# Design review: a 90-residue minibinder against an anti-sigma factor antagonist

A single arginine stands out at this site, near the end of a target helix that also carries lysine, aspartate and glutamate, with small and greasy residues further along. The target is an anti-sigma factor antagonist from an unclassified Amycolatopsis, and the sequence shown may be only one domain of it. Proteins of this family counteract anti-sigma factors, which hold bacterial sigma factors in check. Everything said here about structure and binding was computed, not measured.

Target sequence: MDQSPSWTAVGRDALLSYRTAHPEPGVAVVGIRGEMDLATAPLMADELAAVRRTGPERLVVDLGGVAFLSSAGIGALLKLDVECGRDGVDLALIPSEPVRRVLTLAGLTECFTIIEPPSEEADRRRLA

Starting binder sequence: GTKRIDIEIYVSKNKVLIEIKAGGSSLFLLITLKKDDATVKIFSDDDNPLSADDVSVKYDAGENKLTLTIRGNEFEVDLDRSSYKFKIEQ

A model of the two together, with the target as the first chain:
């Protein structure tokens, strides 16, 4: 049987899509790409809540493909964070540059556990 | 029919998120609780008919309660509960 992961569209215009993976026991990863705005963010929040309710020990939301994050998008992430904290789920975010900028401007970076994408540090250490 | 405002409140640790739904969009209040005080951040998309001037929150650390005011309507939120839903019909 062919098992190819595919992206699931959120909303009518496919401006946002996501993919869920379970790379190891107790860990769920939701990759999101596109725009989290007024139209897509509430729907994405429902999907994130569904993953949270499966009871992982750790939930990673990979926002590396997210080009735009509105207030509704921030709200979706904050709702997930509060509910994960209540349920004992260890939430971490991987931000894109636009997402990091929005969270920084809103003063919300410290509200989340932020995991960095691969960095130039690995290249610098090789040169040393 | 009737214009309405739905309020959902999510509580965990030292954070409270209040989502105020009006006109098909949301205004959010994030309350970060401190010893005897609270820090409030307010944000929304431009579509929401409510503004920051329409809402306020007051924290009572001694009773672990918030008082939320929306256009003159007061709601008491007991932070020992995990969530709330309220409705204002106009």
């Amino acid at each position: 049987m062919d098992q190819s992961p595919s992206w699931t569209a959120v909303g009518r215009d496919a401006l946002l899509s996501y993919r869920t993976a379970h790379p190891e026991p107790g860990v769920a990863v939701v990759g999101i790409r596109g725009e989290m705005d007024l139209a897509t963010a509430p729907l994405m929040a429902d999907e994130l809540a569904a993953v949270r309710r499966t009871g992982p020990e750790r939930l990673v939301v990979d926002l590396g493909g997210v080009a735009f994050l509105s207030s509704a998008g921030i709200g979706a992430l904050l709702k997930l964070d509060v509910e994960c904290g209540r349920d004992g789920v260890d939430l971490a975010l991987i931000p894109s540059e636009p997402v990091r900028r929005v969270l920084t401007l809103a003063g919300l970076t410290e509200c989340f556990t932020i995991i960095e994408p691969p960095s130039e540090e690995a290249d610098r250490r090789r040169l040393a | 029919g009737t214009k309405r405002i739905d309020i959902e409140i999510y509580v965990s640790k030292n954070k409270v998120l209040i989502e105020i739904k009006a006109g098909g969009s949301s205004l959010f209040l994030l309350i970060t609780l401190k010893k005897d005080d609270a820090t409030v951040k307010i944000f929304s998309d431009d579509d929401n008919p409510l503004s920051a001037d329409d809402v306020s929150v007051k924290y009572d650390a001694g009773e672990n309660k918030l008082t939320l005011t929306i256009r003159g309507n007061e709601f008491e939120v007991d932070l020992d509960r995990s969530s709330y839903k309220f409705k204002i019909e106009q």

The arginine is the target's Arg86. The charged stretch around it includes the target's Lys79, Asp81 and Glu83, while Ser71, Ile74, Gly75 and Leu78 form the smoother part of the site. The target's Leu108 and Cys111 lie on another helical stretch, and its Leu38, Ser70 and Gly107 are in loops.

The starting minibinder was modelled laying its strands over this surface. On strand 1, its Tyr10 reached the target's Lys79, Val82 and Glu83, and its Ser12 touched Val82 and Arg86. On strand 2, its Lys15 paired with the target's Asp81 and its Leu17 covered Leu78 and Lys79. On strand 3, its Phe28 sat on the target's Gly75 and its Leu30 on Leu78. On strand 4, its Phe43 covered the target's Ser71, Ile74 and Leu78, beside a backbone hydrogen bond from its Ser44 to Ser71. Its Ser82, in a loop, rested on the target's Arg86.

1. Phenylalanine 28 to leucine, on the binder's strand 3. The call: worse, by prediction, so the starting design remained the best design so far. The old phenylalanine lay against the target's Gly75. The new leucine was not placed reliably enough to read its contacts. One likely reason is the loss of a flat aromatic ring, which can cover a glycine more broadly than a branched aliphatic side chain.

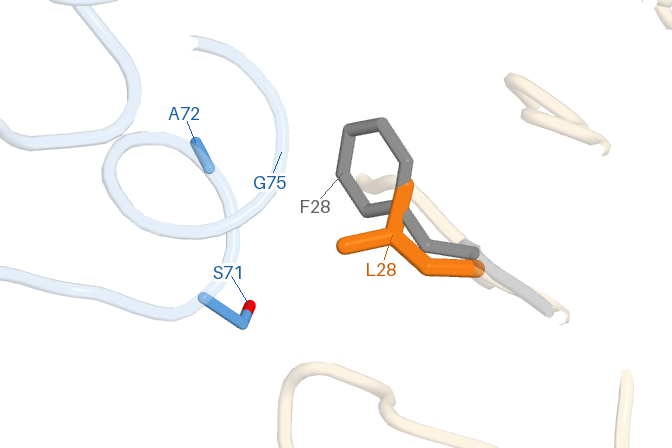
Phenylalanine 28 to leucine in the binder, near the target's Ser71, Ala72 and Gly75; the old side chain is gray, the new one orange and the target's residues blue. Dashes in these pictures mark polar contacts in a single prediction; the description keeps to bonds found in a majority of the models.

2. This variant paired serine 12 to threonine on strand 1 with leucine 17 to methionine on strand 2. Against the target, it was predicted to perform far worse than the best design so far, which was kept. Ser12 had rested on the target's Val82 and Arg86, and Leu17 on its Leu78 and Lys79. Neither replacement was modelled with enough certainty to compare contacts. Both swaps are mild on paper, and the result doesn't show which one did the harm.

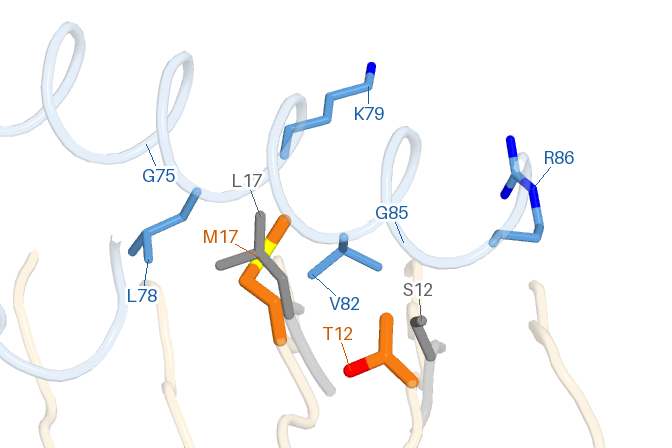
Serine 12 to threonine and leucine 17 to methionine in the binder, near the target's Gly75, Leu78, Lys79, Val82, Gly85 and Arg86.

3. Three swaps came together here: glutamate 8 to asparagine and valine 11 to threonine on strand 1, and serine 82 to tyrosine in a loop. Introduced into the best design so far, they were predicted to impair binding to the target severely, and none was carried forward. Glu8 had no lasting contact with the target, Val11 only grazed its Val82 and Arg86, and Ser82 rested on Arg86. The new side chains could not be placed dependably, so the contacts offer no explanation and the blame can't be divided.

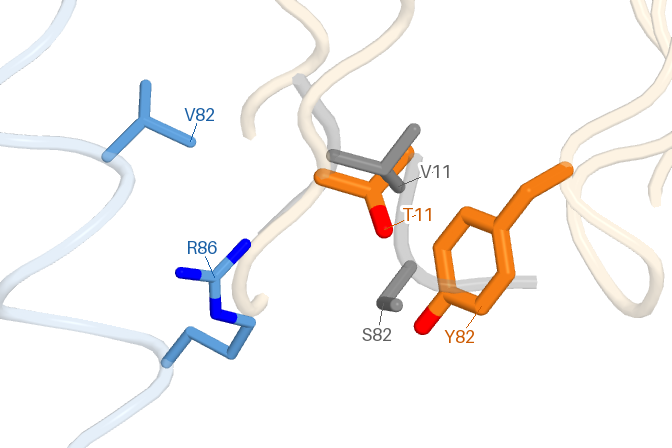
Valine 11 to threonine and serine 82 to tyrosine in the binder, near the target's Val82 and Arg86.

4. On the matter of serine 82 to proline, in the same binder loop, predicted binding improved. This variant became the best design so far, and Pro82 was carried forward. The serine had rested on the target's Arg86, and the proline did the same. The contacts therefore don't account for the gain. Proline's rigidity may have helped to hold the loop in place, but that is only an inference.

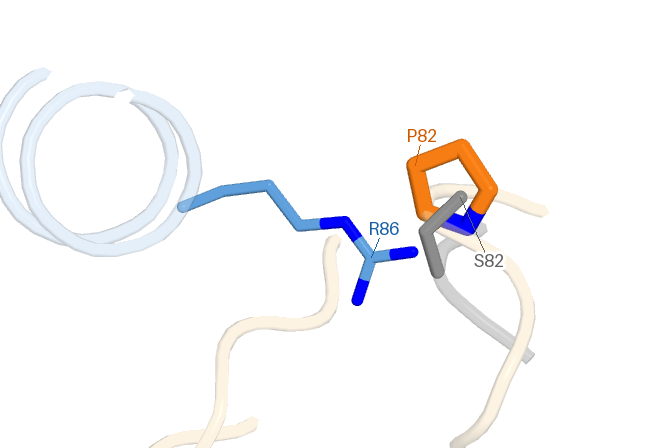
Serine 82 to proline in the binder, near the target's Arg86.

5. Tyrosine 10 to isoleucine on strand 1, serine 44 to phenylalanine on strand 4, and arginine 81 to glutamate in the loop beside Pro82. The call: worse, as predicted, and the best design so far stayed unchanged. Isoleucine 10 actually touched more of the target, adding Val82 and Glu83 to the Lys79 that tyrosine had covered. Ser44 had made only slight contact with the target's Ser71, and Phe44 made none that lasted; residue 81 had no steady contact before or after. Elsewhere, the binder's Asp45 lost its hydrogen bond to the backbone of the target's Ser71, and Pro82 came away from Arg86. Those losses may explain the drop, though no single swap can be held responsible.

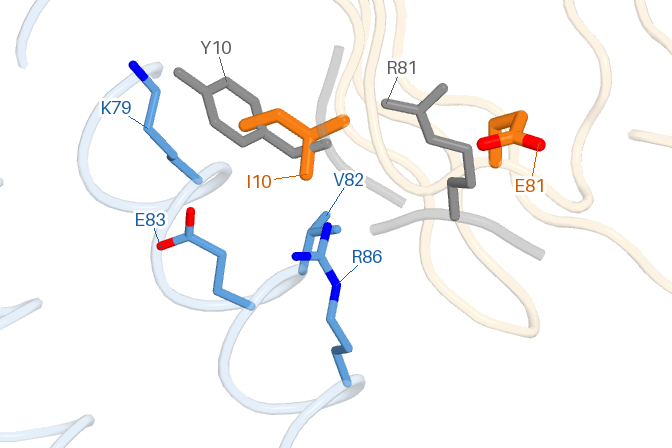
Tyrosine 10 to isoleucine and arginine 81 to glutamate in the binder, near the target's Lys79, Val82, Glu83 and Arg86.

6. The next variant changed phenylalanine 28 to serine, on strand 3. Against the target, it was predicted to perform far worse than the best design so far, and it was set aside. Phenylalanine had covered the target's Gly75, while serine kept no steady contact. The binder's Asp45 also lost its hydrogen bond to the backbone of the target's Ser71. The likely reason is that a small polar side chain can't replace the nonpolar surface of the ring.

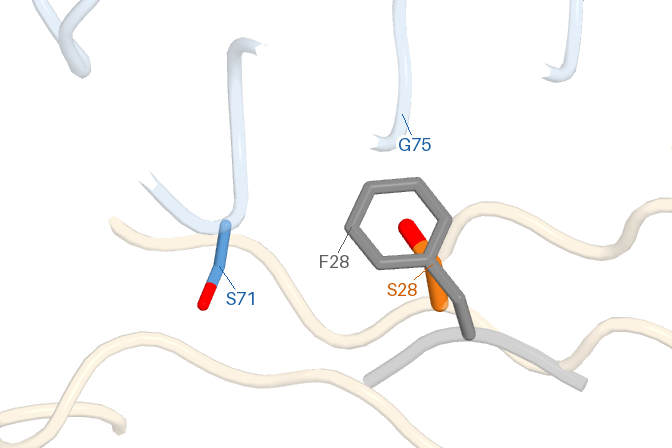
Phenylalanine 28 to serine in the binder, near the target's Ser71 and Gly75.

7. Lysine 15 to arginine, on strand 2, preserved the positive charge. Put into the best design so far, the swap was predicted to impair binding to the target, and Lys15 was retained. Both side chains formed a salt bridge with the target's Asp81 and a hydrogen bond to the backbone of its Cys111. Arginine also lay against Cys111, and the binder's Tyr10 gained contact with the target's Glu83. On contacts alone this should not have lost ground, so the result is unexplained.

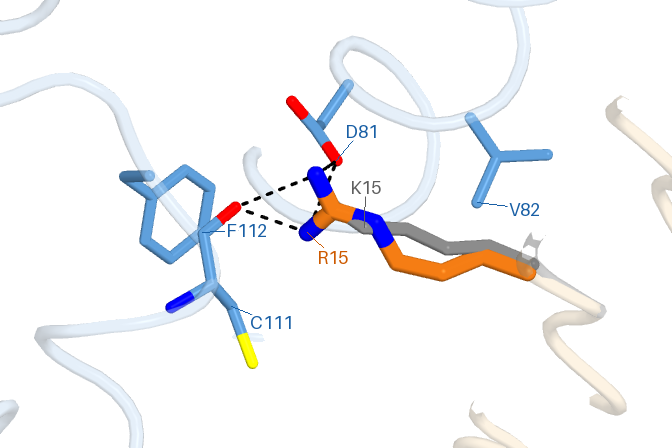
Lysine 15 to arginine in the binder, near the target's Asp81, Val82, Cys111 and Phe112.

8. This variant combined tyrosine 10 to threonine on strand 1 with leucine 30 to phenylalanine on strand 3. On the matter of this pair, predicted binding improved, and both swaps entered the best design so far. Tyr10 had lain against the target's Lys79; Thr10 moved to Val82 and Glu83. Leu30 had touched only the target's Leu78, whereas Phe30 covered Leu78, Leu108 and Cys111. The larger aromatic side chain probably buried more nonpolar surface, but the two swaps were not tested apart.

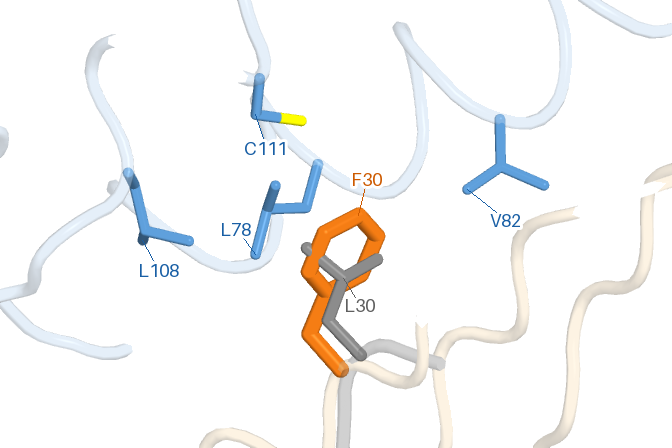
Leucine 30 to phenylalanine in the binder, near the target's Leu78, Val82, Leu108 and Cys111.

9. Phenylalanine 43 to alanine, on strand 4. The call: far worse, by prediction, and Phe43 stayed in the best design so far. Phenylalanine had spanned the target's Ser71, Ile74 and Leu78, but alanine reached only Ile74. The binder's Ser25 also lost its contact with the target's Leu38. Alanine was probably too small to fill the space the ring had occupied.

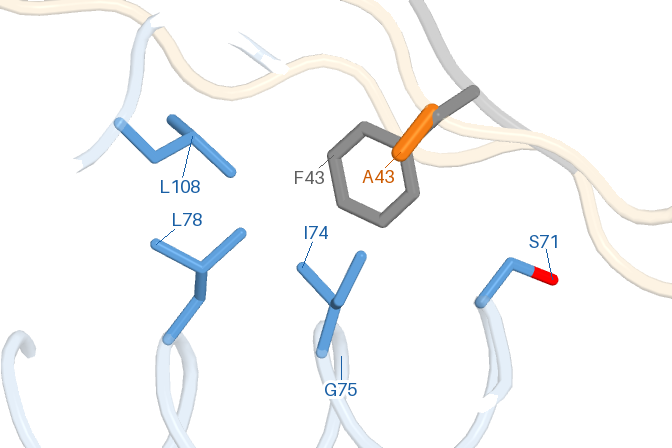
Phenylalanine 43 to alanine in the binder, near the target's Ser71, Ile74, Gly75, Leu78 and Leu108.

10. Three neighboring swaps were made together: glutamate 8 to aspartate and serine 12 to glycine on strand 1, and lysine 13 to proline in the loop that follows. Against the target, the variant was predicted to perform better than the best design so far, and it took that place with all three swaps. Some contacts were given up. Residue 8 lost a slight touch on the target's Lys79, residue 12 went from resting on Arg86 to grazing Val82, and the binder's Ser25 left Leu38. In exchange, Pro13 covered the target's Gly85 and Arg86, which Lys13 had not steadily touched. That new contact is a plausible source of the gain, though the trio was never separated.

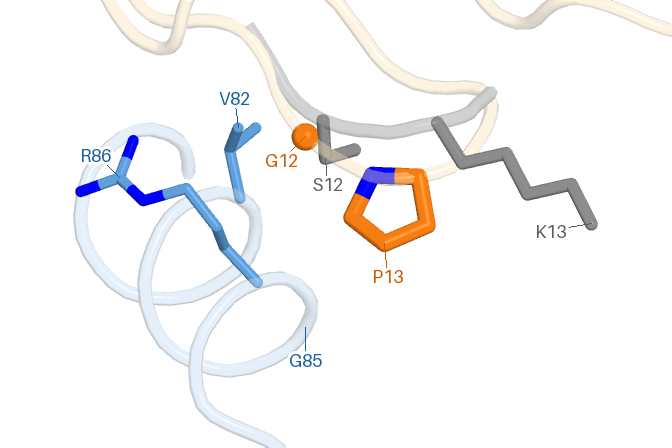
Serine 12 to glycine and lysine 13 to proline in the binder, near the target's Val82, Gly85 and Arg86.

11. Threonine 39 to glutamate on strand 4 was joined by aspartate 45 to glutamate in a loop. Introduced into the best design so far, the pair was predicted not to alter binding to the target, and neither swap was adopted. Residue 39 had no steady contact either way. Asp45 had made a hydrogen bond to the backbone of the target's Ser71; Glu45 kept it, added hydrogen bonds to Ser70 and the backbone of Ala72, and lay against Leu38, Ser71 and Ala72. The binder's Lys41 meanwhile lost its contact with the target's Gly107. The extra contacts brought no predicted gain.

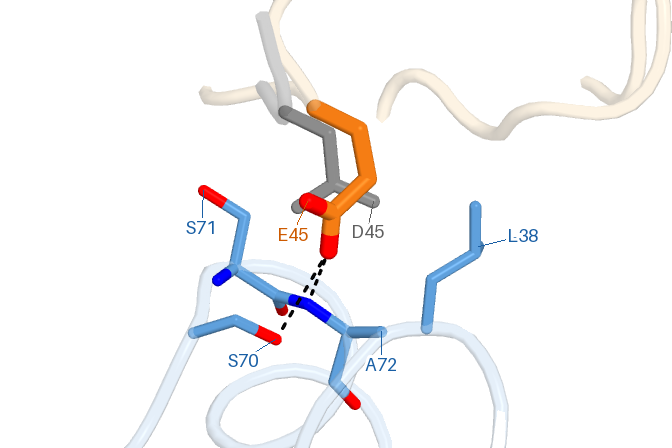
Aspartate 45 to glutamate in the binder, near the target's Leu38, Ser70, Ser71 and Ala72.

12. On the matter of valine 11 to phenylalanine, on strand 1, predicted binding suffered, and Val11 was kept. The backbone at Val11 had formed a hydrogen bond to the target's Arg86. With phenylalanine, that bond was gone and only faint contact with Val82 and Arg86 was left. The backbone hydrogen bond from the binder's Pro82 to Arg86 also disappeared, as did contacts from Phe28 to Ser71 and Lys41 to Gly107, while Phe30 gained Leu108. The larger side chain may have disturbed the strand's fit against the arginine.

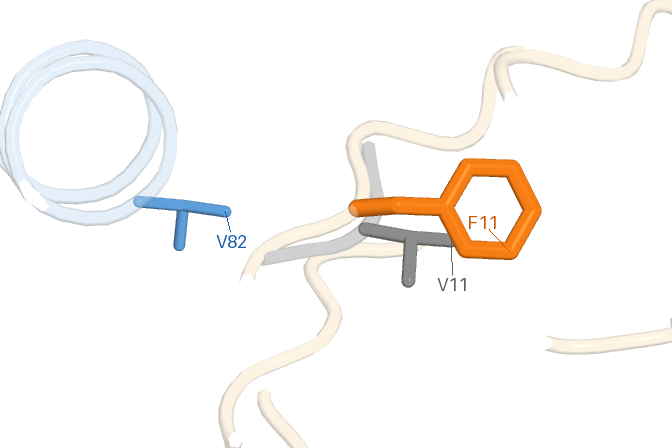
Valine 11 to phenylalanine in the binder, near the target's Val82.

13. Leucine 17 to alanine, on strand 2. The call: worse, as modelled, so Leu17 remained. Leucine had rested firmly on the target's Leu78 and Lys79, while alanine only skimmed them and Val82. The binder's Asp8 gained a salt bridge with the target's Lys79, Thr10 touched Lys79 too, and Phe43 reached Gly75, but Asp45 lost its hydrogen bond to the backbone of Ser71. The shorter side chain probably left too little nonpolar cover, and the new contacts did not make up for it.

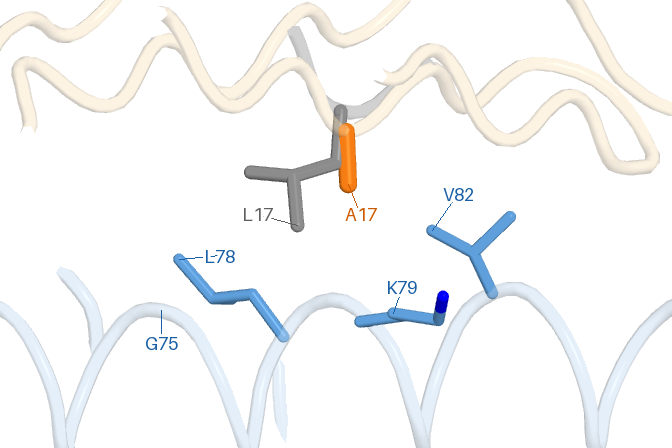
Leucine 17 to alanine in the binder, near the target's Gly75, Leu78, Lys79 and Val82.

14. The swap here was phenylalanine 43 to valine, on strand 4. Against the target, the variant was predicted to perform on par with the best design so far, which kept its phenylalanine. Valine stayed in contact with the target's Ser71 and Ile74 but gave up Leu78, and the binder's Phe28 lost Ser71. Valine is larger than alanine, and may retain just enough nonpolar surface to serve here.

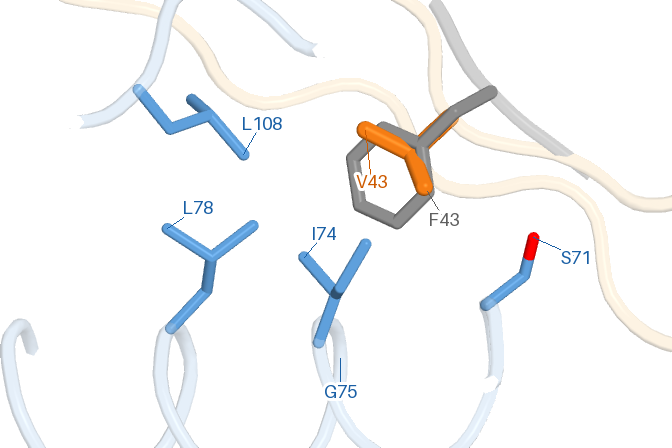
Phenylalanine 43 to valine in the binder, near the target's Ser71, Ile74, Gly75, Leu78 and Leu108.

15. Serine 44 to glutamine, on strand 4, put a longer polar side chain at the interface. Tried in the best design so far, it was predicted not to alter binding to the target, and Ser44 stayed. Residue 44 made its hydrogen bond to the target's Ser71 through its backbone in both versions, which may be why the side chain mattered little. The binder's Phe30 also gained contact with the target's Leu108.

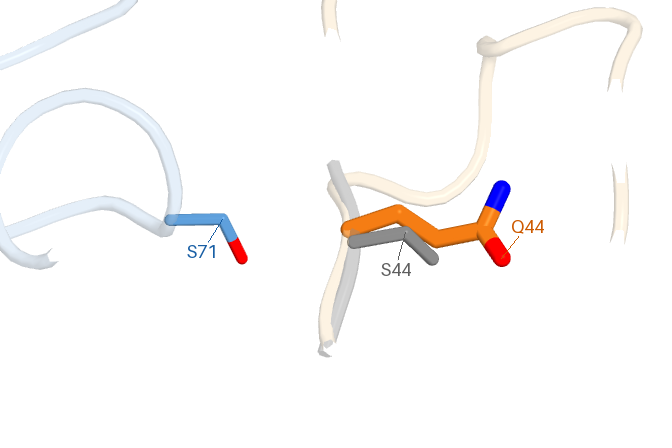
Serine 44 to glutamine in the binder, near the target's Ser71.

16. This variant made two reductions in size: valine 11 to alanine on strand 1 and proline 13 to glycine in the adjoining loop. On the matter of this pair, predicted binding suffered, and the best design so far was left alone. The backbone hydrogen bond from residue 11 to the target's Arg86 was lost, leaving only slight contact with Val82 and Arg86. Gly13 had no steady hold where Pro13 had covered Gly85 and Arg86, and the binder's Lys41 came off Gly107. The weakened grip around Arg86 is a likely reason, but the two swaps can't be told apart.

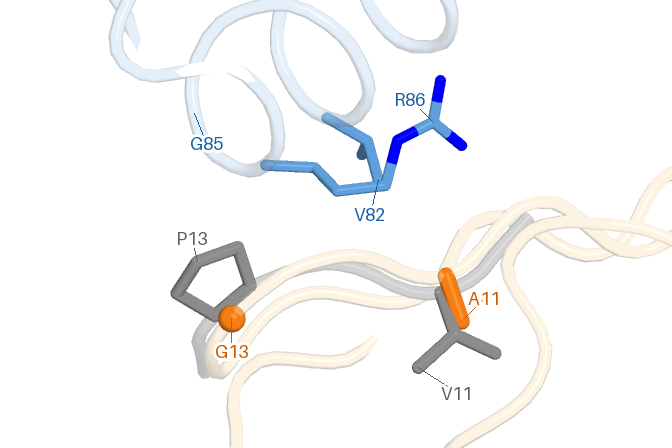
Valine 11 to alanine and proline 13 to glycine in the binder, near the target's Val82, Gly85 and Arg86.

17. Leucine 17 to tyrosine, on strand 2. The call: worse, by prediction, and leucine was retained. Tyrosine kept leucine's contacts with the target's Leu78 and Lys79 and added Gly75. However, the binder's Phe28 lost Gly75 and its Lys41 lost Gly107, while Phe30 gained Val82. The bulkier ring may have displaced Phe28 from the glycine.

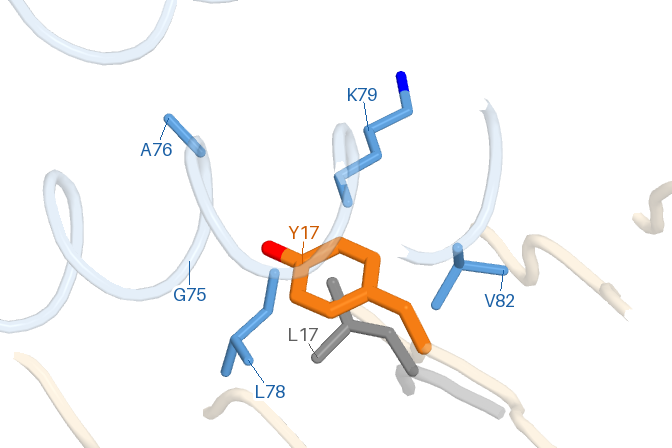
Leucine 17 to tyrosine in the binder, near the target's Gly75, Ala76, Leu78, Lys79 and Val82.

18. Here aspartate 45 to glutamate, in the loop after strand 4, was made alone. Against the target, the variant was predicted to perform on par with the best design so far, and Asp45 was kept. Glutamate again held the backbone of the target's Ser71, added hydrogen bonds to Ser70 and the backbone of Ala72, and rested on Leu38, Ser71 and Ala72. Both side chains carry a negative charge, and the longer one's additional contacts again brought no predicted advantage.

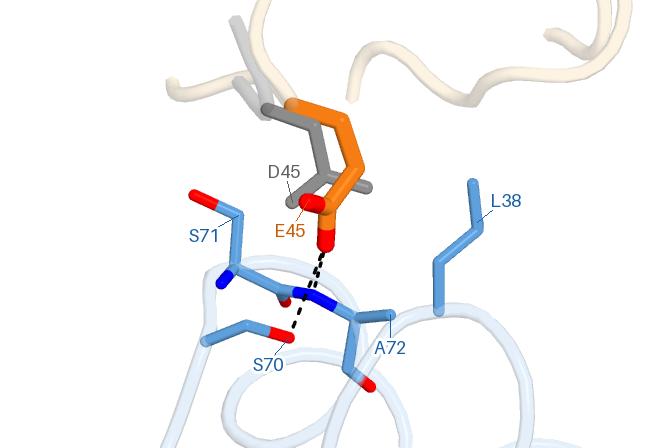
Aspartate 45 to glutamate, made alone in the binder, near the target's Leu38, Ser70, Ser71 and Ala72.

19. Three swaps were combined: isoleucine 20 to valine on strand 2, serine 44 to glutamine on strand 4, and glutamate 89 to isoleucine on strand 8. Introduced into the best design so far, they were predicted not to alter binding to the target, and none was adopted. Residues 20 and 89 had no steady target contact before or after, and residue 44 kept its backbone hydrogen bond to the target's Ser71. The binder's Phe43 gained Gly75 while its Lys41 lost Gly107. With so little changed at the interface, a level result is unsurprising.

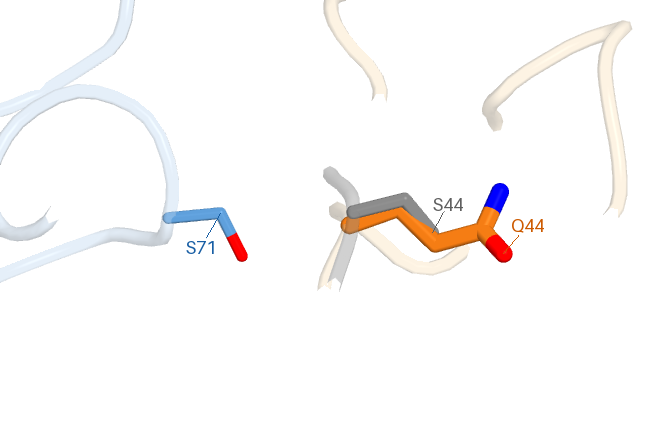
Serine 44 to glutamine in the binder, made alongside two other swaps, near the target's Ser71.

The overall best is therefore the variant from paragraph 10. It carries aspartate 8, threonine 10, glycine 12, proline 13, phenylalanine 30 and proline 82, and is predicted to be far better than the starting design.

Final binder sequence: GTKRIDIDITVGPNKVLIEIKAGGSSLFLFITLKKDDATVKIFSDDDNPLSADDVSVKYDAGENKLTLTIRGNEFEVDLDRPSYKFKIEQ

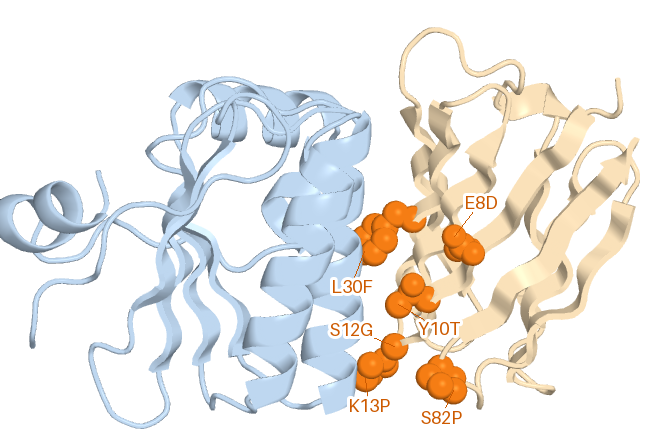
The whole final complex, with the target in pale blue, the binder in pale orange, and the side chains that differ from the start as orange spheres.

What this target wants from a binder, as far as the predictions show, is nonpolar cover over its smooth helical surface and a close fit around Arg86. At binder position 28 they favor phenylalanine: leucine was worse and serine far worse. Position 43 needs nonpolar bulk; phenylalanine and valine were level, but alanine fell far behind. Position 17 favors leucine over both the smaller alanine and the larger tyrosine, while methionine was tried only beside another swap. Phenylalanine at 30 looks promising for reaching Leu78 and Cys111, though it arrived together with threonine 10.

Near the target's Arg86, the predictions favor proline at 82. Proline at 13 and valine at 11 also look worth keeping. Phenylalanine at 11 was worse by itself, but the evidence against alanine and threonine there, and for proline 13, comes from combined swaps. Lysine at 15 is favored over arginine opposite Asp81, for reasons the contacts don't reveal. An acidic side chain suits position 45, where aspartate and glutamate were level. Position 44 tolerates serine or glutamine, since its backbone makes the contact.

The predictions advise against shrinking the nonpolar residues at 17, 28 and 43 to alanine or serine, and against forcing extra bulk into 11 or 17. They also caution against counting contacts as proof of progress: several variants gained some and were still predicted to be no better, or worse.